The target is a class I SAM-dependent methyltransferase from Campylobacter.

Target sequence: MRRNGGGRLILLNNKNKSLKDIIGGTKVDAILSWGVLHLFTPNIVVNLLSEFKNHLNKNGKILVNFRTQNDSLKNDAINLEPNVYKVTKESHKDLLYTFYTLDMIKDLFEKADLKISSIDKETFSQNNGDIQNEFYITEAVHNS

Starting nanobody, numbered sequentially along its chain: EVQLVESGGGLVQAGGSLRLSCVASGIDIDYSIMAWYRQPPGNERDWVATIFLDATSYADSVKGRFTVSRDNAKNTLYLQMNSLEPEDTATYYCWDFFNDIWGQGTLVTVSS

Structure prediction before any mutation:
């Protein structure tokens, strides 16, 4: 099955157990969420991060990305609320996207009671340059 | 094989309610991003609602009237539609974000 250019959620633990084990209270060593969190408003993302934290082992890591204000999908998007847009590019199915600043990201993790260990920025092109993706890549851990 | 099958559509008068179902097979919806879309007659497909874990998101046109939910034991996605209006008339589709799989749709007609 070919995956589209959208997001993924990959949950890793030292036993390679399925996502169903998390519902049963099993915690994981790493949570990777790629191309997912921008599909939700910031308040909803706080709740998602809190859920990730609750399933994360003591020394575990969360690695997530957020679309920045410079992401090209914003260029043709229709603003609905501050930082929340309806993306009209054909391949993105008119989904709601939130585009983030660094201050917005710091606020999310503070509200979720998580410690940011790093924020990096990644830019890459798709579709012969038609789409210029820009993401903040954020690593977080439990607060001590 | 991944399949999504919608049901529960039909004819309803304005102000009425319907609950749509989307039964999934070949995937586990517990940890997917699932969405409802609708296509009004002669128009493009419009986003309605998204669910991921316990997080939900709604189009402004349905907020407060529609509720997306799921039953993980039945691997089924639901859309509870209340206070229906003629403008809600559409074919409703469920969609799995990660696999990019659509159901075949279920028709909802809201009469005045």
């Amino acid at each position: 099955m070919r995956r589209n250019g959208g997001g993924r959620l990959i949950l890793l633990n030292n036993k390679n157990k399925s996502l169903k084990d998390i519902i049963g209270g099993t915690k994981v060593d790493a949570i990777l969420s790629w191309g997912v969190l921008h599909l939700f408003t910031p308040n909803i993302v706080v709740n998602l991060l809190s859920e990730f934290k609750n399933h994360l082992n003591k020394n575990g890591k969360i690695l997530v990305n957020f679309r920045t204000q410079n992401d090209s999908l914003k260029n043709d998007a229709i603003n609905l609320e501050p930082n929340v847009y309806k993306v009209t590019k054909e391949s993105h199915k008119d989904l709601l996207y939130t585009f983030y600043t660094l201050d917005m990201i710091k606020d999310l993790f503070e509200k979720a009671d998580l410690k940011i260990s790093s924020i990096d920025k990644e830019t890459f092109s798709q579709n012969n340059g038609d789409i210029q993706n820009e993401f903040y890549i954020t690593e977080a851990v439990h607060n001590s | 094989e991944v399949q999504l099958v919608e049901s529960g559509g039909g004819l309803v008068q304005a102000g009425g309610s319907l609950r749509l179902s989307c039964v999934a097979s070949g995937i586990d919806i517990d940890y997917s991003i699932m969405a409802w879309y609708r296509q009004p007659p002669g128009n493009e497909r419009d986003w309605v609602a998204t669910i991921f874990l316990d997080a939900t998101s709604y189009a402004d046109s349905v907020k407060g009237r529609f509720t997306v939910s799921r039953d993980n034991a039945k691997n089924t996605l639901y859309l509870q539609m209340n206070s229906l209006e003629p403008e809600d008339t559409a074919t409703y589709y469920c969609w799995d974000f990660f696999n990019d799989i659509w159901g075949q749709g279920t028709l909802v007609t809201v009469s005045s």

Every structure and binding outcome here is computed rather than measured.

## Round 1: Leu53

The starting binder has no reliably modelled pose, so the contacts of its CDR2 residue Leu53 are unknown. Is Leu53Tyr predicted to help, hurt or be neutral?

It hurts. The variant cannot be placed reliably either, so contacts offer no explanation. The starting design remains the parent sequence.

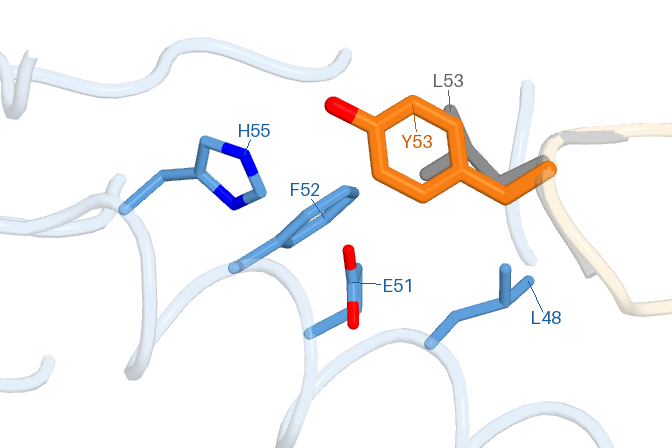
Leu53Tyr with target Leu48, Glu51, Phe52 and His55, showing the old side chain in gray, the new in orange and target residues in blue. Dashes in these pictures mark polar contacts in a single prediction; a bond that most other predictions lack is treated as absent in the text.

## Round 2: Tyr31, Ala55, Asn99

Tyr31Gly/Ala55Gly/Asn99Asp changes one residue in each CDR, none with known contacts. Would it be a gain or a loss for predicted binding?

A loss, so it is dropped. No dependable pose emerges, and no single change can be blamed.

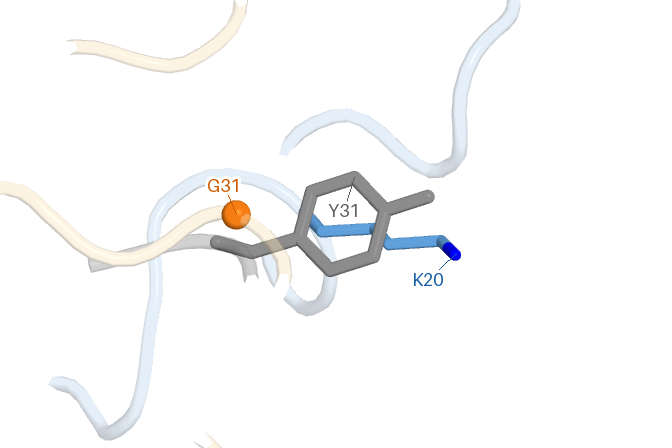
An overlay of Tyr31Gly with target Lys20.

## Round 3: Asn99

Asn99Asp alone adds a negative charge to CDR3, whose contacts are unknown. Does it weaken or strengthen predicted binding?

Neither; it holds about steady, still without a reliable pose, and is not kept. This suggests that round 2's loss involves one or both glycines.

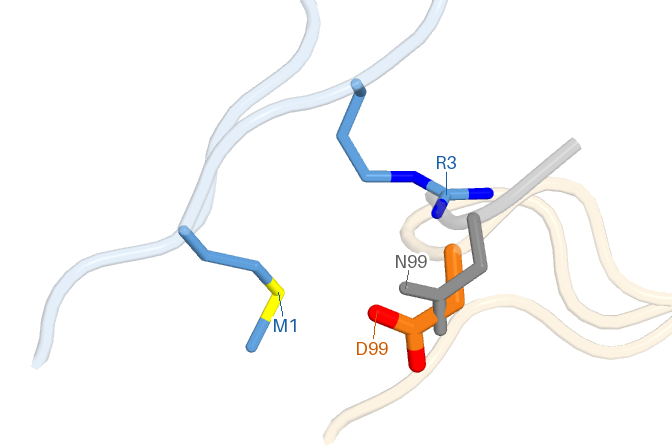
Asn99Asp with target Met1 and Arg3.

## Round 4: Tyr31, Phe97, Phe98

Tyr31Trp/Phe97His/Phe98Tyr swaps three rings with no established partners, one in CDR1 and two in CDR3. Would it help or hurt the modelled interaction?

It helps, and becomes the parent sequence. A pose emerges in which Trp31 rests against target Leu9, Leu11, Ile23 and His55. His97 lies on target Gly6 and Gly7 and hydrogen-bonds to the Gly7 backbone, while Tyr98 has no consistent partner. Glycines leave their backbone accessible, which may suit histidine's polar ring, but the three changes share the credit.

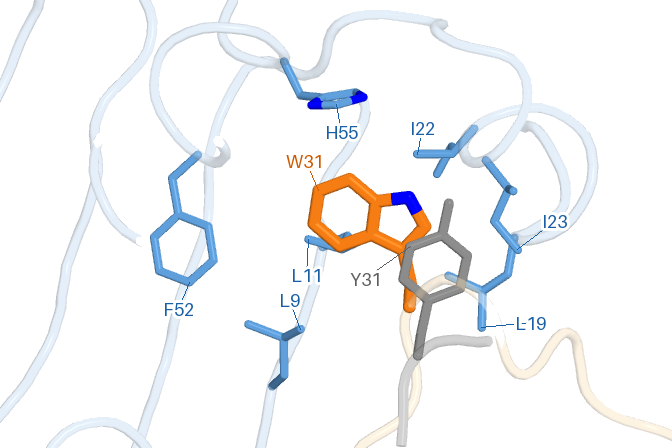
Tyr31Trp with target Leu9, Leu11, Ile23 and His55.

## Round 5: Asp28, His97, Tyr98

Asp28 in CDR1 touches target Ile23, His97 holds the target's glycine loop, and Tyr98 has no regular contact. How does Asp28Asn/His97Phe/Tyr98His rate in the prediction: helpful, harmful or neutral?

Harmful, so it is discarded. The pose becomes uncertain again. Phenylalanine cannot make histidine's hydrogen bond, a plausible cause, though the other changes may contribute.

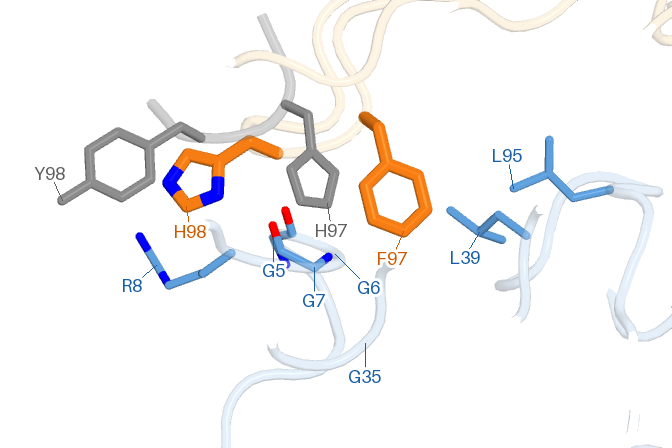
His97Phe/Tyr98His with target Gly5, Gly6, Gly7 and Arg8.

## Round 6: Trp31

Trp31Gly removes the side chain that meets target Leu9, Leu11, Ile23 and His55. Should we expect a gain or a loss in binding?

A large predicted gain, and the change is kept. Gly31 only grazes target Leu9 and Leu19. Binder Asp30 moves from target Ile23 to Leu19, while binder Phe52 and Leu53 leave target Phe52 and Glu51, respectively. Removing bulk probably lets the binder seat itself better. Gly31 also appears in round 2's loss, so its benefit may depend on the surrounding sequence.

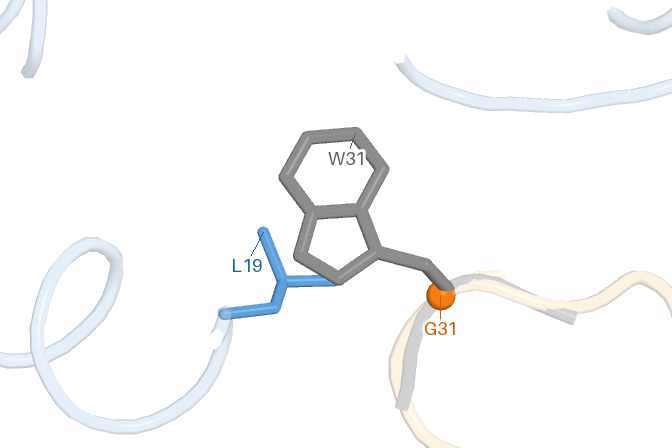
An overlay of Trp31Gly with target Leu19.

## Round 7: Thr56, His97, Tyr98

Thr56 in CDR2 brushes target Phe40 and Ile44, and His97 touches target Gly6. Tyr98 now lies against target Met1, Arg3 and Arg8, with a backbone hydrogen bond to Arg3. Does Thr56Ile/His97Phe/Tyr98Phe weaken or strengthen computed binding?

It weakens, and the parent sequence stays. The binder docks differently: the Ile56 backbone bonds to target Asn43, Phe97 meets target Val36, Leu39 and Phe40, and Phe98 meets target Lys17, Ser18, Leu19 and Ile22. Without their polar groups, the CDR3 rings may be less suited to the target's N-terminal loop.

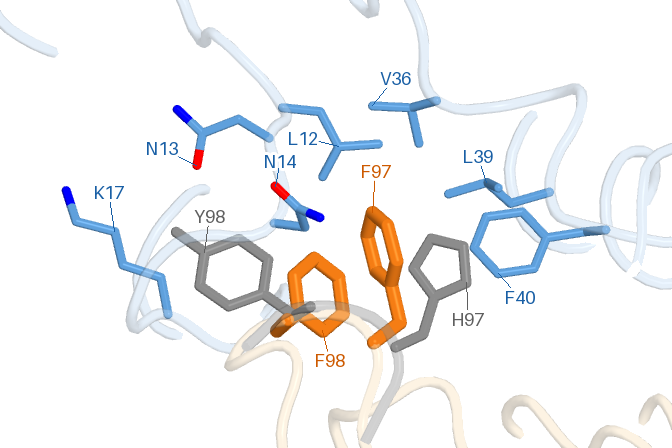
An overlay of His97Phe/Tyr98Phe with target Lys17, Val36, Leu39 and Phe40.

## Round 8: Ile33, Phe52, Asn99

Ile33 in CDR1 sits against target Gly7, Val36 and Leu39, and Phe52 in CDR2 against target Leu9, Val36, Phe40 and Leu48. Asn99 has no lasting contact. Would Ile33Phe/Phe52Ile/Asn99Glu help or hurt the predicted interaction?

It hurts greatly and is dropped. No reliable pose remains. Enlarging one hydrophobic residue while shrinking another may spoil the fit, although the added charge could also matter.

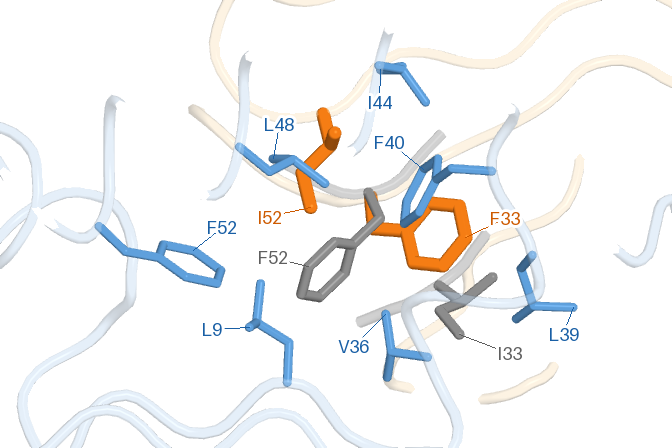
Ile33Phe/Phe52Ile with target Leu9, Val36, Leu39, Phe40 and Leu48.

## Round 9: Tyr98

Tyr98Phe removes only the hydroxyl from the ring beside target Met1, Arg3 and Arg8. Is it predicted to help, hurt or make no difference?

It hurts, so tyrosine stays. The ring relocates to target Asn13 and Val36, losing the backbone bond to Arg3. Binder Asp30 leaves target Leu19, though binder Glu44 gains a salt bridge with target Lys93. The hydroxyl probably helps the ring stay in polar, arginine-rich surroundings.

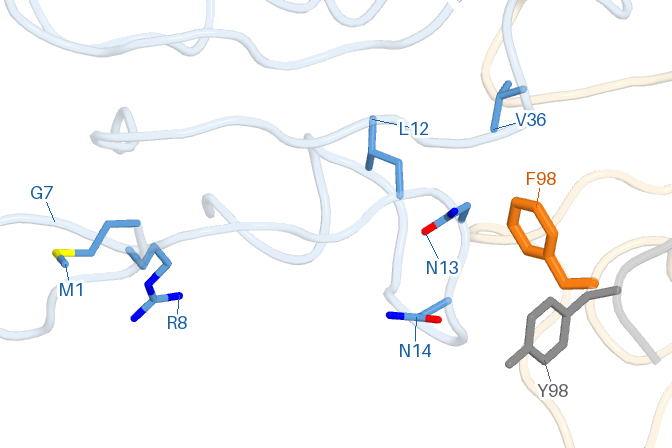
Tyr98Phe with target Met1, Arg8, Asn13 and Val36.

## Round 10: Ile33

Ile33Arg replaces the side chain touching target Gly7, Val36 and Leu39. Would it be a gain or a loss for modelled binding?

A large loss, and it is discarded. The binder can no longer be placed with confidence, probably because a long, charged side chain is costly to bury against nonpolar residues.

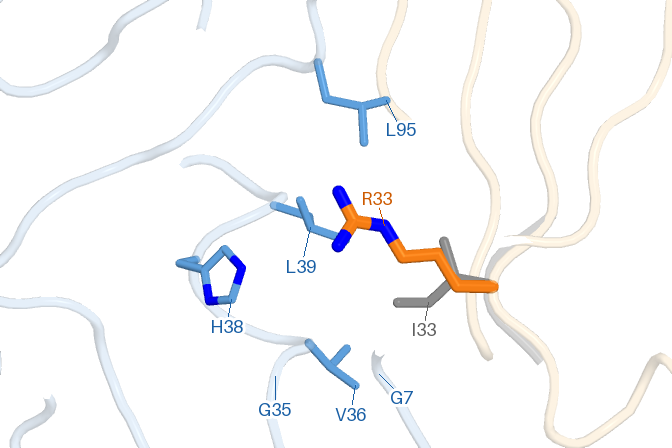
An overlay of Ile33Arg with target Gly7, Val36 and Leu39.

## Round 11: Asp100

Asp100 in CDR3 forms a salt bridge with target Lys93. Does Asp100Phe weaken or strengthen predicted binding?

It weakens sharply, so aspartate stays. Phe100 reaches target His92 and Leu95 as the pose shifts. Binder Trp47 loses target Leu95, and binder Ala55 and Ser57 lose target Phe40. Although binder Asp46 pairs with target Lys86, binder Glu44 and Asp60 approach the like charges of target Asp94 and Glu81. The original salt bridge likely helps align the interface.

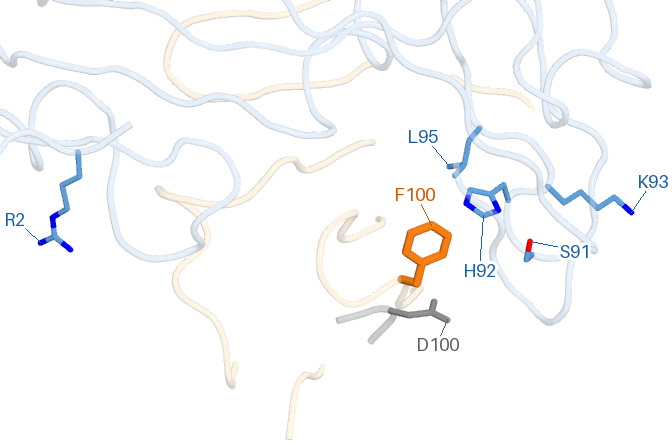
Asp100Phe with target His92, Lys93 and Leu95.

## Round 12: Ser57

Ser57 in CDR2 leans on target Phe40. Would Ser57Pro help or hurt the computed interaction?

It hurts badly and is not kept. Pro57 touches both Phe40 and Ile44 of the target, but the binder shifts. Its Asp30, Trp47 and Leu53 lose target Leu19, Leu95 and Leu48, respectively, and its Glu44 nears the negatively charged target Asp94. Proline's rigid backbone may distort CDR2, costing more than the local contact returns.

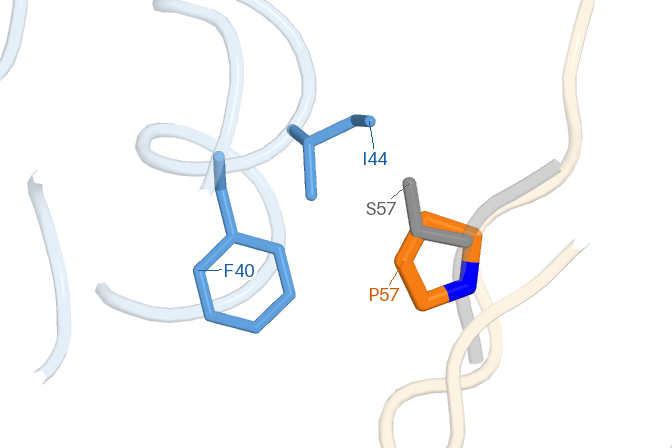
An overlay of Ser57Pro with target Phe40 and Ile44.

## Round 13: Asp100

Asp100Pro puts proline in place of the acidic partner of target Lys93. Is the predicted effect helpful, harmful or neutral?

Very harmful, and the parent sequence stands. Pro100 makes no consistent contact. Binder Glu44 pairs with Lys93 instead, without making up the loss. Both replacements of Asp100 suggest that its charge matters, though proline may also strain the loop.

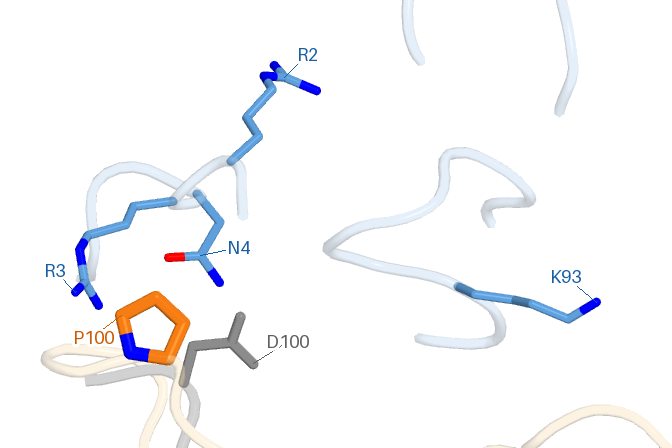
Asp100Pro with target Arg2, Arg3, Asn4 and Lys93.

## Round 14: Ile33

Ile33Val trims one carbon from the side chain against target Gly7, Val36 and Leu39. Would that be a gain or a loss for predicted binding?

A gain, and it joins the parent sequence. Val33 keeps Val36 and Leu39 and gives up Gly7, which binder Tyr98 now touches. Valine seems to preserve the hydrophobic fit while leaving more room beside the glycine loop.

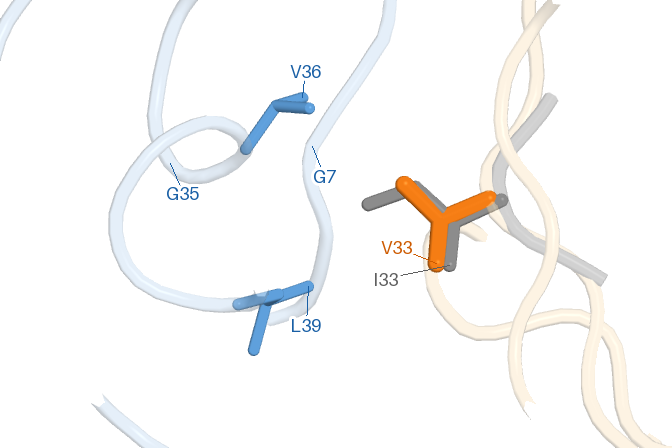
Ile33Val with target Gly7, Gly35, Val36 and Leu39.

## Round 15: Phe52

Binder Phe52 nestles among target Leu9, Val36, Phe40 and Leu48. Does Phe52Arg weaken or strengthen modelled binding?

It weakens greatly, so phenylalanine stays. No trustworthy pose remains. As at position 33, the likely cause is a charge facing a hydrophobic patch.

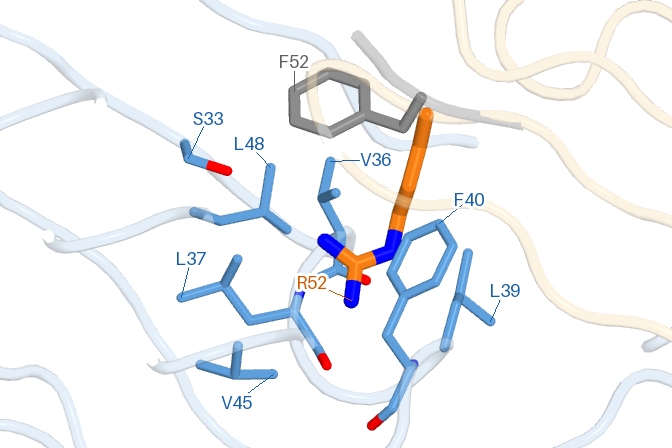
An overlay of Phe52Arg with target Val36, Leu39, Phe40 and Leu48.

## What the predictions favor

The best design comes from round 14 and carries Tyr31Gly/Ile33Val/Phe97His/Phe98Tyr. Its predicted binding is far better than the starting design's, with moderate confidence in the interface.

Final sequence: EVQLVESGGGLVQAGGSLRLSCVASGIDIDGSVMAWYRQPPGNERDWVATIFLDATSYADSVKGRFTVSRDNAKNTLYLQMNSLEPEDTATYYCWDHYNDIWGQGTLVTVSS

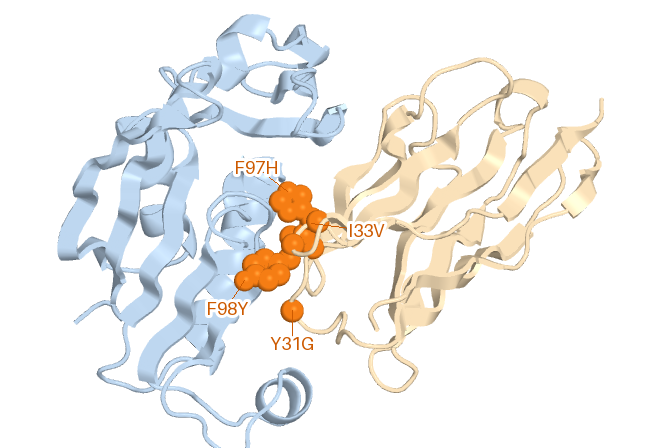
The final complex, with the target pale blue, the binder pale orange and side chains that differ from the start as orange spheres.

The predictions favor a binder that engages three areas. The target's hydrophobic patch of Leu9, Val36, Leu39, Phe40 and Leu48 takes compact Val33 and aromatic Phe52, supported by binder Thr50, Leu53, Ala55 and Ser57. Beside them, glycine is preferred to tryptophan at binder position 31, whose backbone hydrogen-bonds to that of target Leu9.

The target's N-terminal loop favors polar rings. His97 hydrogen-bonds to the backbone of target Gly5 and Gly7, and Tyr98 lies along target Arg2, Gly6, Gly7 and Arg8. Binder Asn99 adds a hydrogen bond to Arg2.

Target Lys93 favors an acidic partner at binder position 100, while binder Tyr37, Trp47, Trp95 and Trp102, never varied here, together cover target Lys93, Leu95 and Leu96.

In the binder, the predictions argue against arginine at 33 or 52, proline at 57, phenylalanine at 98 and loss of Asp100. They also lean against phenylalanine at 97, though it is only tried alongside other changes.